# Substitutions in a minibinder against a cotton repeat protein

The binder, an 85-residue miniprotein, covers a surface of helices and connecting loops on the pentacotripeptide-repeat region of a PRORP domain-containing protein from Gossypium. Nonpolar patches lie among lysine and arginine side chains on this surface. All structures and binding outcomes here come from computation, not measurement.

Target sequence: MVSEAEFIIDTMRMQGIDPDVFTYNALINGHCLQKRMDKARTILQLMIKKGCGPHILRPIPDTVTYSTLMQGMCQLGRTSSACELLRKMLAFGQVPDLVTCSILLDGFRKRGKLQEALKLFQAMRNSKLELNIGCYNIFIDGLCKAGHIEAGKDIS

Starting binder, the first working design: GLKTLEDKKGKRYPFGAHVEIDKGKITLFVFAKEESAVELAKKAFEKLGLIVKSIKKESLKFDIPSEEVLEKLKKNYYIKVFNLN

The predicted pose of the binder on its target:
């Protein structure tokens, strides 16, 4: 499945047809499902490279791009890589949504990295970024279920 | 459009960046893939007074030693600042 998608993308490029964000996201997802995270990250870097190119459709990574990679990293227990993806997501101007928050909470809870993720989300709130209130509620719920009564207060 | 760094030949390299302030420590995080982009970022930000903290495969960290250097950075680049305190 993944090799067929790569063939289709290569064929598109040979014909002068530029893949769009949806095409790249599908390829990233295929690589993540096969646990080929290095190839999935290579596709992200290609999207970033093409995102500053000339006037043809620019496949700028979006929220789905980053959340797909984060899910793959978390499923492999690579929570520090997922944390770096969150920073990269923010650095390139993308804002986490409810799906992103759910993926990160589950992965970070399992690996004890929740405090770093909470500090970043709290900093985004302090900087008045447009975060969905549901993102905070997901983290509050996760901390309360882990028995951290004071941590729920710190998020609000 | 993505932010870019430009070499002497006019080639542009995309990068992402943001600043974190944590208990008075000011850090610039930069995401750049290509070795040329990494060298350009290092050179450009050191010229502004930032100090390289680490270089990894796809990222760089710089210490920002003062508020004056932070303001200099913000004059040259649109970079968001996140205060963790």
């Amino acid at each position: 499945m993944v090799s067929e998608a790569e063939f289709i993308i290569d064929t598109m490029r040979m014909q002068g047809i530029d893949p769009d964000v949806f095409t790249y996201n599908a390829l990233i997802n295929g690589h993540c499902l096969q646990k080929r995270m290095d190839k999935a990250r290579t596709i992200l870097q290609l999207m970033i490279k093409k995102g500053c190119g000339p006037h043809i459709l620019r496949p700028i990574p979006d929220t789905v791009t980053y959340s797909t990679l984060m899910q793959g990293m978390c499923q492999l227990g690579r929570t520090s890589s997922a944390c770096e993806l969150l920073r990269k997501m923010l650095a390139f101007g993308q804002v986490p949504d409810l799906v992103t928050c759910s993926i990160l909470l589950d992965g970070f809870r399992k690996r004890g990295k929740l405090q770093e993720a909470l500090k970043l989300f709290q900093a985004m709130r302090n900087s008045k970024l447009e975060l969905n209130i549901g993102c905070y509620n997901i983290f509050i719920d996760g901390l309360c279920k882990a028995g951290h009564i004071e941590a729920g207060k710190d998020i609000s | 459009g993505l932010k870019t760094l430009e070499d002497k030949k006019g080639k542009r390299y995309p990068f992402g960046a943001h600043v974190e302030i944590d208990k008075g420590k000011i850090t610039l995080f930069v995401f750049a893939k290509e070795e040329s982009a990494v060298e350009l970022a290092k050179k450009a930000f050191e010229k502004l007074g930032l100090i390289v903290k680490s270089i990894k495969k796809e990222s760089l960290k710089f210490d920002i030693p003062s508020e004056e250097v932070l303001e200099k950075l913000k004059k040259n680049y649109y970079i968001k600042v996140f205060n963790l305190n």

## F29Y/L84Q

Binder F29, on strand 2, rests against target R87, and loop residue L84 against target K119 and A123. With F29Y/L84Q in place, predicted binding falls. The variant has no reliable placement on the target. Glutamine may suit leucine's nonpolar contact poorly, but this pair cannot separate the two effects.

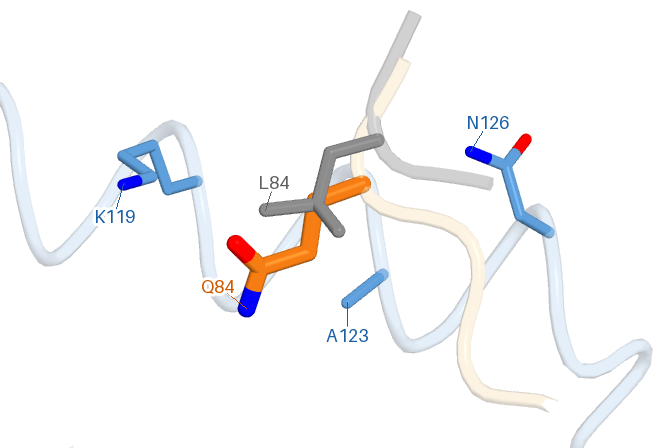
L84Q near target K119, A123 and N126, with the old side chain gray, the new one orange and target residues blue. In every panel, a dashed line is a polar contact in that particular model; the text counts only contacts that most of the models share.

## F29I/F82Y

Besides replacing F29 beside target R87, this variant alters F82 on strand 5, which contacts target A123, M124, S127 and L129. The computed effect is unfavorable. No dependable complex emerges. Losing the flat ring at 29 or adding a hydroxyl to a largely nonpolar site at 82 could be responsible.

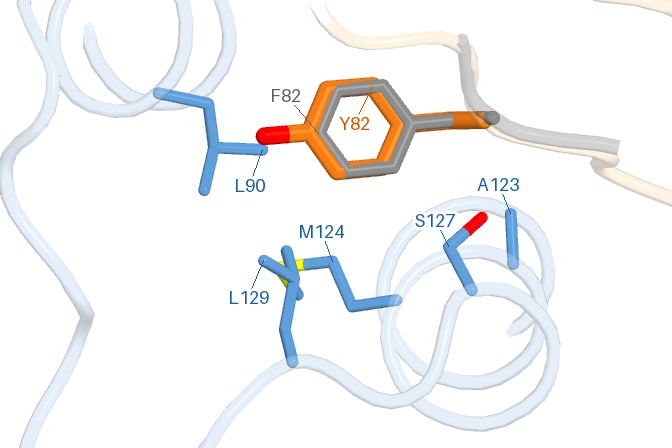
F82Y laid onto the earlier pose, with target L90, A123, M124, S127 and L129.

## D22E/E58R

Binder D22, on strand 1, forms a salt bridge with target K119. Loop residue E58 hydrogen-bonds to target Q45 and pairs with target K88. Relative to the working design, D22E/E58R is predicted to bind worse. Its position is uncertain. Putting a positive charge beside K88 is a plausible cause, though the longer acid at 22 may contribute.

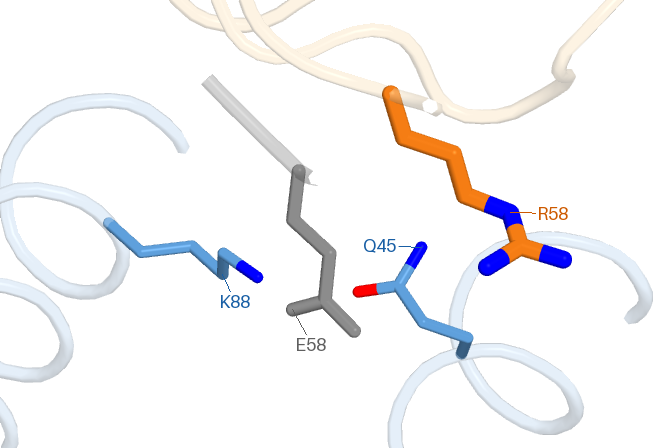
E58R with target Q45 and K88.

## G16Y/V81S

Binder G16, on strand 1, grazes target A91 and F92, while V81 on strand 5 just reaches target S127. With G16Y/V81S in place, modelled binding drops. The binder finds no convincing placement. Tyrosine may crowd the interface, or serine may weaken its strand.

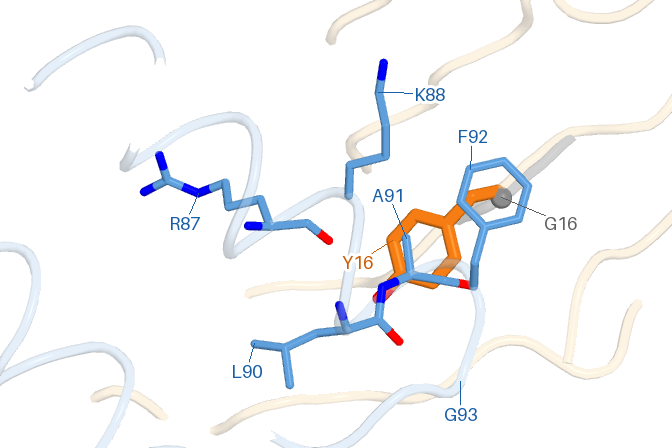
G16Y laid onto the earlier pose, with target R87, K88 and L90 through G93.

## K33R/K57G

Both lysines sit in binder loops: K33 touches target Q45, and K57 makes no lasting contact. The predicted effect is strongly favorable, and this variant becomes the working design.

R33 lies against target I48, C52 and F92, hydrogen-bonds to the I48 backbone, and uses its own backbone to bond with target Q45. Binder A32 also gains a backbone hydrogen bond to Q45, and E34 reaches target K49. Binder L2 and P14 give up contacts with target G51 and I48, respectively, and A17 loses its backbone bond to target A91. Closer seating of the loop around 33 probably helps, although G57, still out of contact, may contribute indirectly.

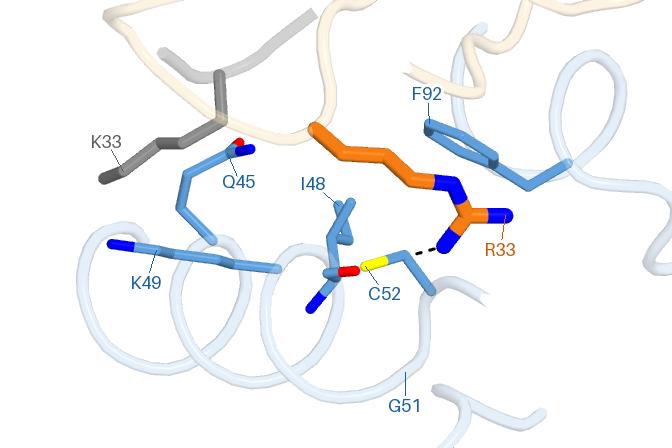
K33R, with the old binder laid onto the new pose, beside target Q45, I48, K49, G51, C52 and F92.

## E46K/L50F

Neither binder E46, in helix 1, nor loop residue L50 has a persistent target contact. Relative to the working design, E46K/L50F is expected to bind worse. The new side chains also stay clear of the target. Binder R33 loses its bond to the target I48 backbone, while H18, F82 and L84 pick up contacts. These mixed changes do not explain the decline.

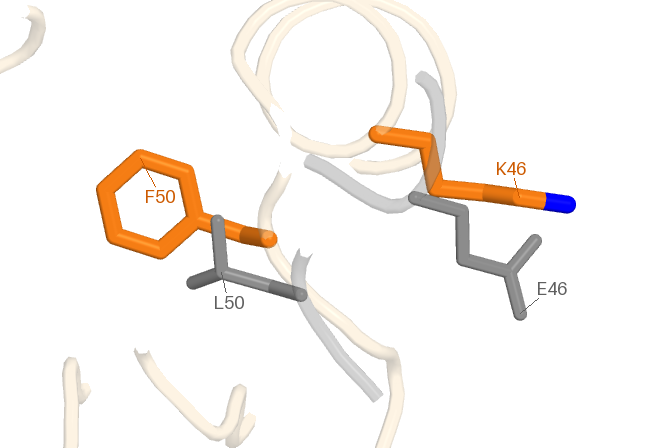
E46K/L50F, with no target residue close enough to draw.

## G16Y

This time binder G16, at the edge of target A91 and F92, changes alone. With G16Y in place, predicted binding falls sharply. Again no reliable complex forms. The tyrosine is enough to cause the loss, probably because a bulky ring cannot fit where glycine lets the strand approach the target.

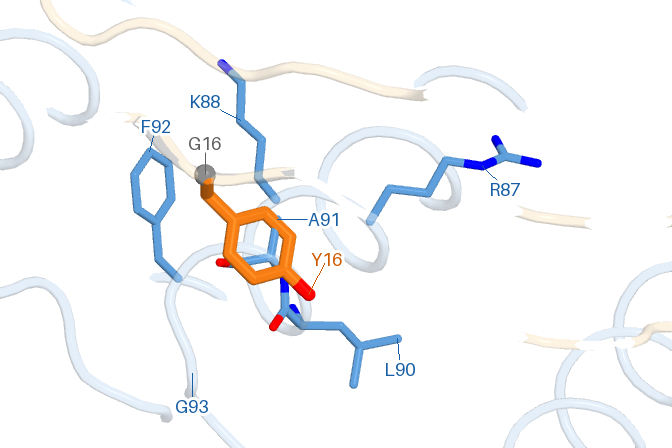
G16Y laid onto the earlier pose, with target R87, K88 and L90 through G93.

## R33T

Binder R33 contacts target I48, C52 and F92 and makes hydrogen bonds to Q45 and the I48 backbone. The computed effect of threonine here is favorable, and R33T is carried forward. T33 keeps the nonpolar contacts without the bond to I48, so that bond appears dispensable. A compact side chain bearing a methyl group may fit this patch at less cost than a long, flexible, charged one.

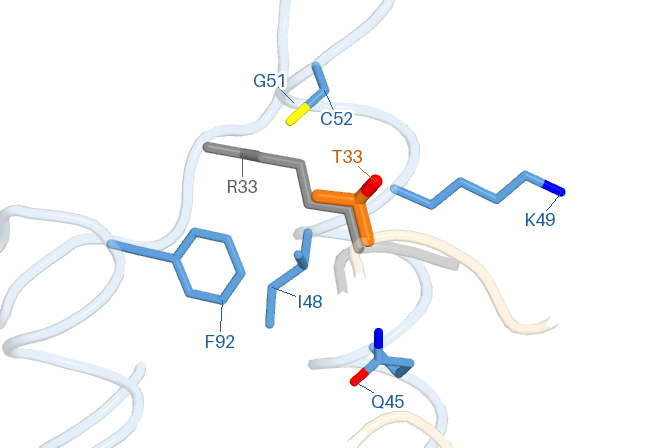
R33T with target Q45, I48, K49, G51, C52 and F92.

## E20N/F82Y

Binder E20, on strand 1, forms a salt bridge with target R87, and F82 now lies against target L90. Relative to the working design, E20N/F82Y is predicted to bind far worse. The model cannot settle on a placement. Asparagine removes the charge that complements R87, but the hydroxyl at 82 is also a suspect.

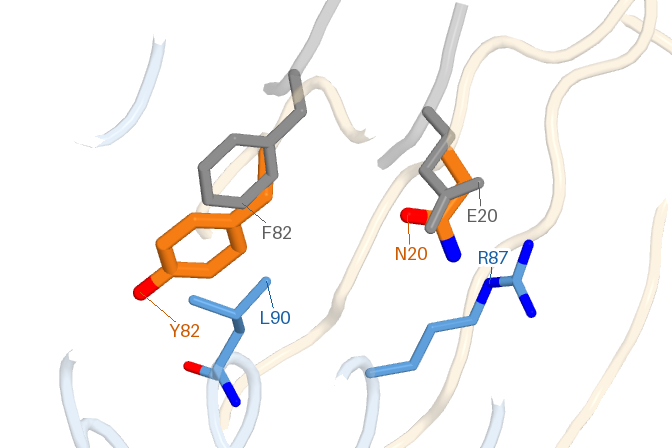
E20N/F82Y laid onto the earlier pose, with target R87 and L90.

## E58I

In the working design, binder E58 rests against target Q45. With E58I in place, modelled binding weakens. The binder shifts, and I58 only skims target Q45 and K88. A branched hydrocarbon probably suits these polar neighbors less well than glutamate does.

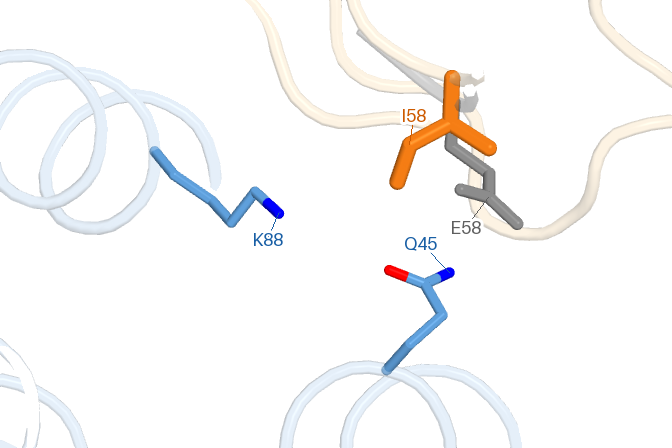
E58I with target Q45 and K88.

## E58G/N85R

This variant replaces binder E58, next to target Q45, and terminal N85, which has no regular contact. The predicted effect is unfavorable. Neither new residue engages the target. Binder T33 trades target C52 and F92 for Q45, and A32 loses its bond to Q45, although L2 and A17 regain earlier contacts. Removing the glutamate may unsettle this region, but N85R could share the blame.

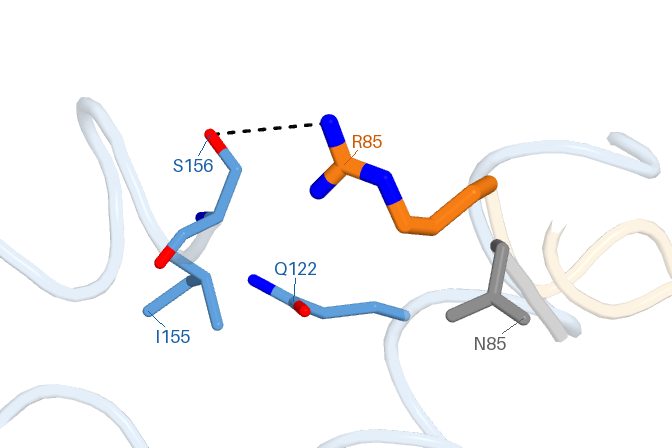
N85R with target Q122, I155 and S156.

## F29Y/A37S

Binder F29 lies against target R87, while A37 in helix 1 holds no contact with the target. Relative to the working design, F29Y/A37S is predicted to bind better, and both substitutions are kept.

Y29 maintains the R87 contact, and S37 stays off the target. Binder L2 gains contacts with target I48 and G51, including a backbone-to-backbone hydrogen bond with G51, while P14 leaves target C52. The gain may come from this reseating of the binder's N-terminus. Tyrosine is evidently tolerated at 29 here, which points toward L84Q in the earlier F29Y/L84Q loss, though the background differs.

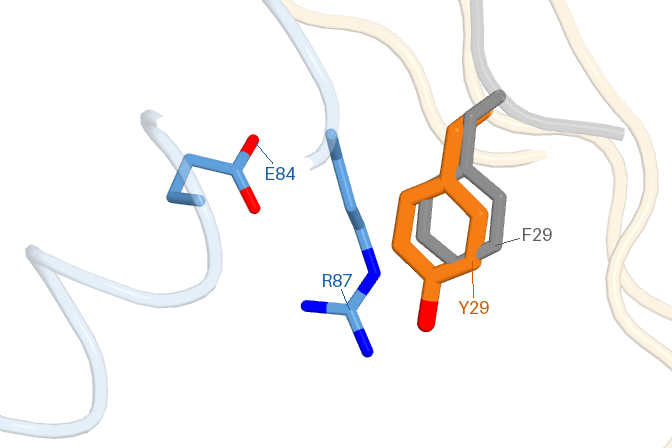
F29Y with target E84 and R87.

## E58Y/L84S

Binder E58 touches target Q45, and L84 touches target K119 and A123. With E58Y/L84S in place, computed binding falls steeply. No trustworthy arrangement remains. A ring may fit poorly beside Q45, and serine offers little of leucine's nonpolar surface, so either could be the cause.

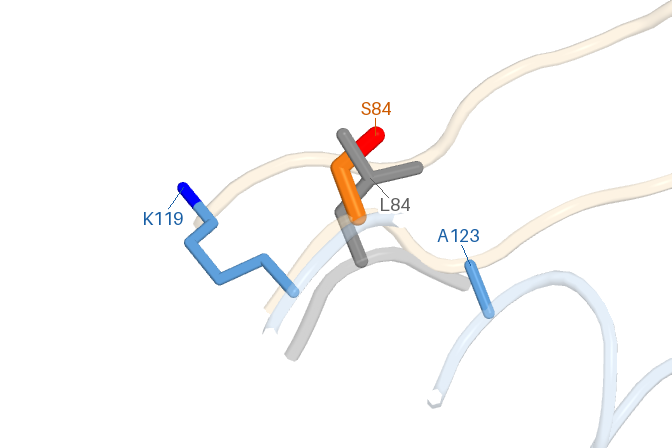
L84S laid onto the earlier pose, with target K119 and A123.

## F31E

Binder F31, on strand 2, spans target E84, R87, K88, A91 and F92. The modelled effect of glutamate here is unfavorable. E31 forms a salt bridge with K88 and still reaches A91 and F92, but no longer E84 or R87. Binder A32 loses its bond to target Q45 as A17 regains one to A91. The new charge pair apparently cannot replace a ring's broad contact.

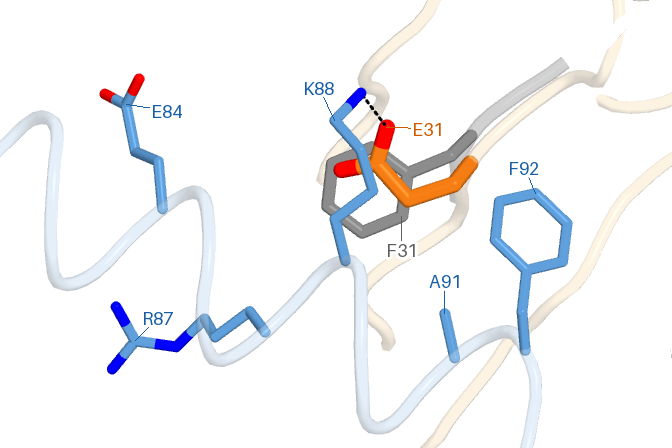
F31E with target E84, R87, K88, A91 and F92.

## Y29F

Binder Y29, against target R87, returns to phenylalanine while S37 stays. Relative to the working design, Y29F is expected to bind about the same, and Y29 is retained. F29 keeps the R87 contact, though binder F31 loses target E84. The hydroxyl seems to matter little, suggesting that A37S supplied much of the earlier gain by an indirect route the contacts do not reveal.

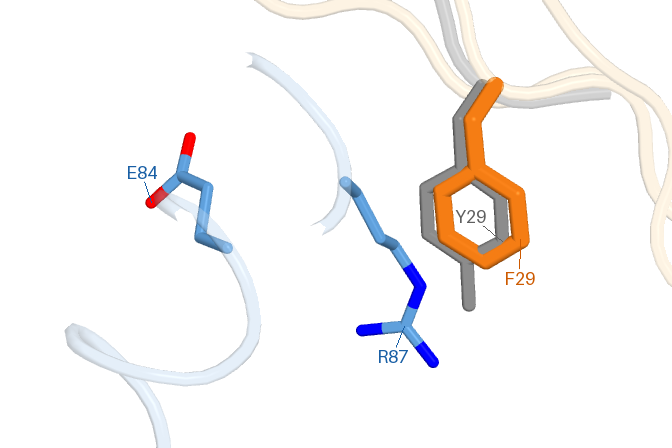
Y29F with target E84 and R87.

## K3D/F82Y

Binder loop residue K3 brushes target A91, F92 and G93, and F82 sits against target A123, S127 and L129. With K3D/F82Y in place, predicted binding drops a long way. The placement is again unreliable. Every variant containing F82Y behaves this way, which implicates the hydroxyl, but each has a second substitution, here a charge reversal.

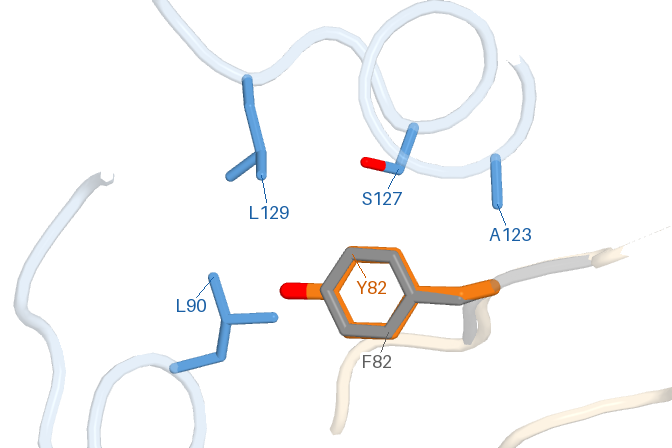
F82Y laid onto the earlier pose, with target L90, A123, S127 and L129.

## The best design and what the target favors

The best design carries F29Y, K33T, A37S and K57G. It has a confidently modelled interface and is predicted to bind far better than the start.

Final sequence: GLKTLEDKKGKRYPFGAHVEIDKGKITLYVFATEESSVELAKKAFEKLGLIVKSIKGESLKFDIPSEEVLEKLKKNYYIKVFNLN

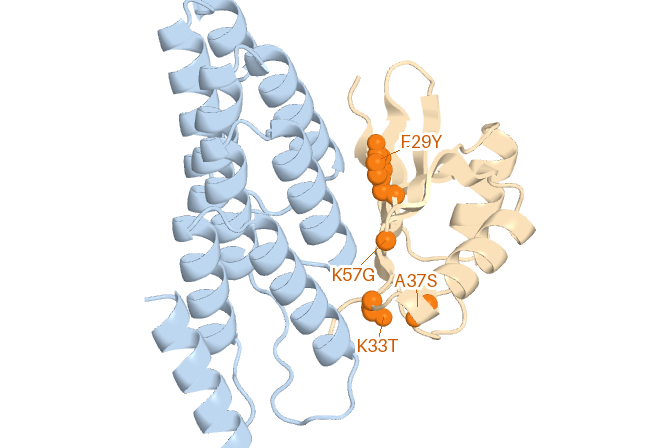
The final complex, with the target pale blue, the binder pale orange and side chains that differ from the start as orange spheres.

The predictions favor a compact threonine at binder position 33 on the nonpolar patch of target I48, C52 and F92. Binder L2 shares that patch, and the backbones of A32 and T33 bond to target Q45. Beside target R87, they favor phenylalanine at 31 and either phenylalanine or tyrosine at 29. Glutamate is the preferred residue at 58, next to target Q45, and S37 is worth keeping.

Binder E20, D22 and E34 complement target R87, K119 and K49, while binder F82 and L84 supply nonpolar contact around target A123. None of these is changed alone, so the case for them is less direct.

The clearest things to avoid are a bulky ring at 16, an acid in place of the ring at 31, and isoleucine at 58. More tentatively, the predictions also disfavor tyrosine at 82 and polar replacements for leucine at 84.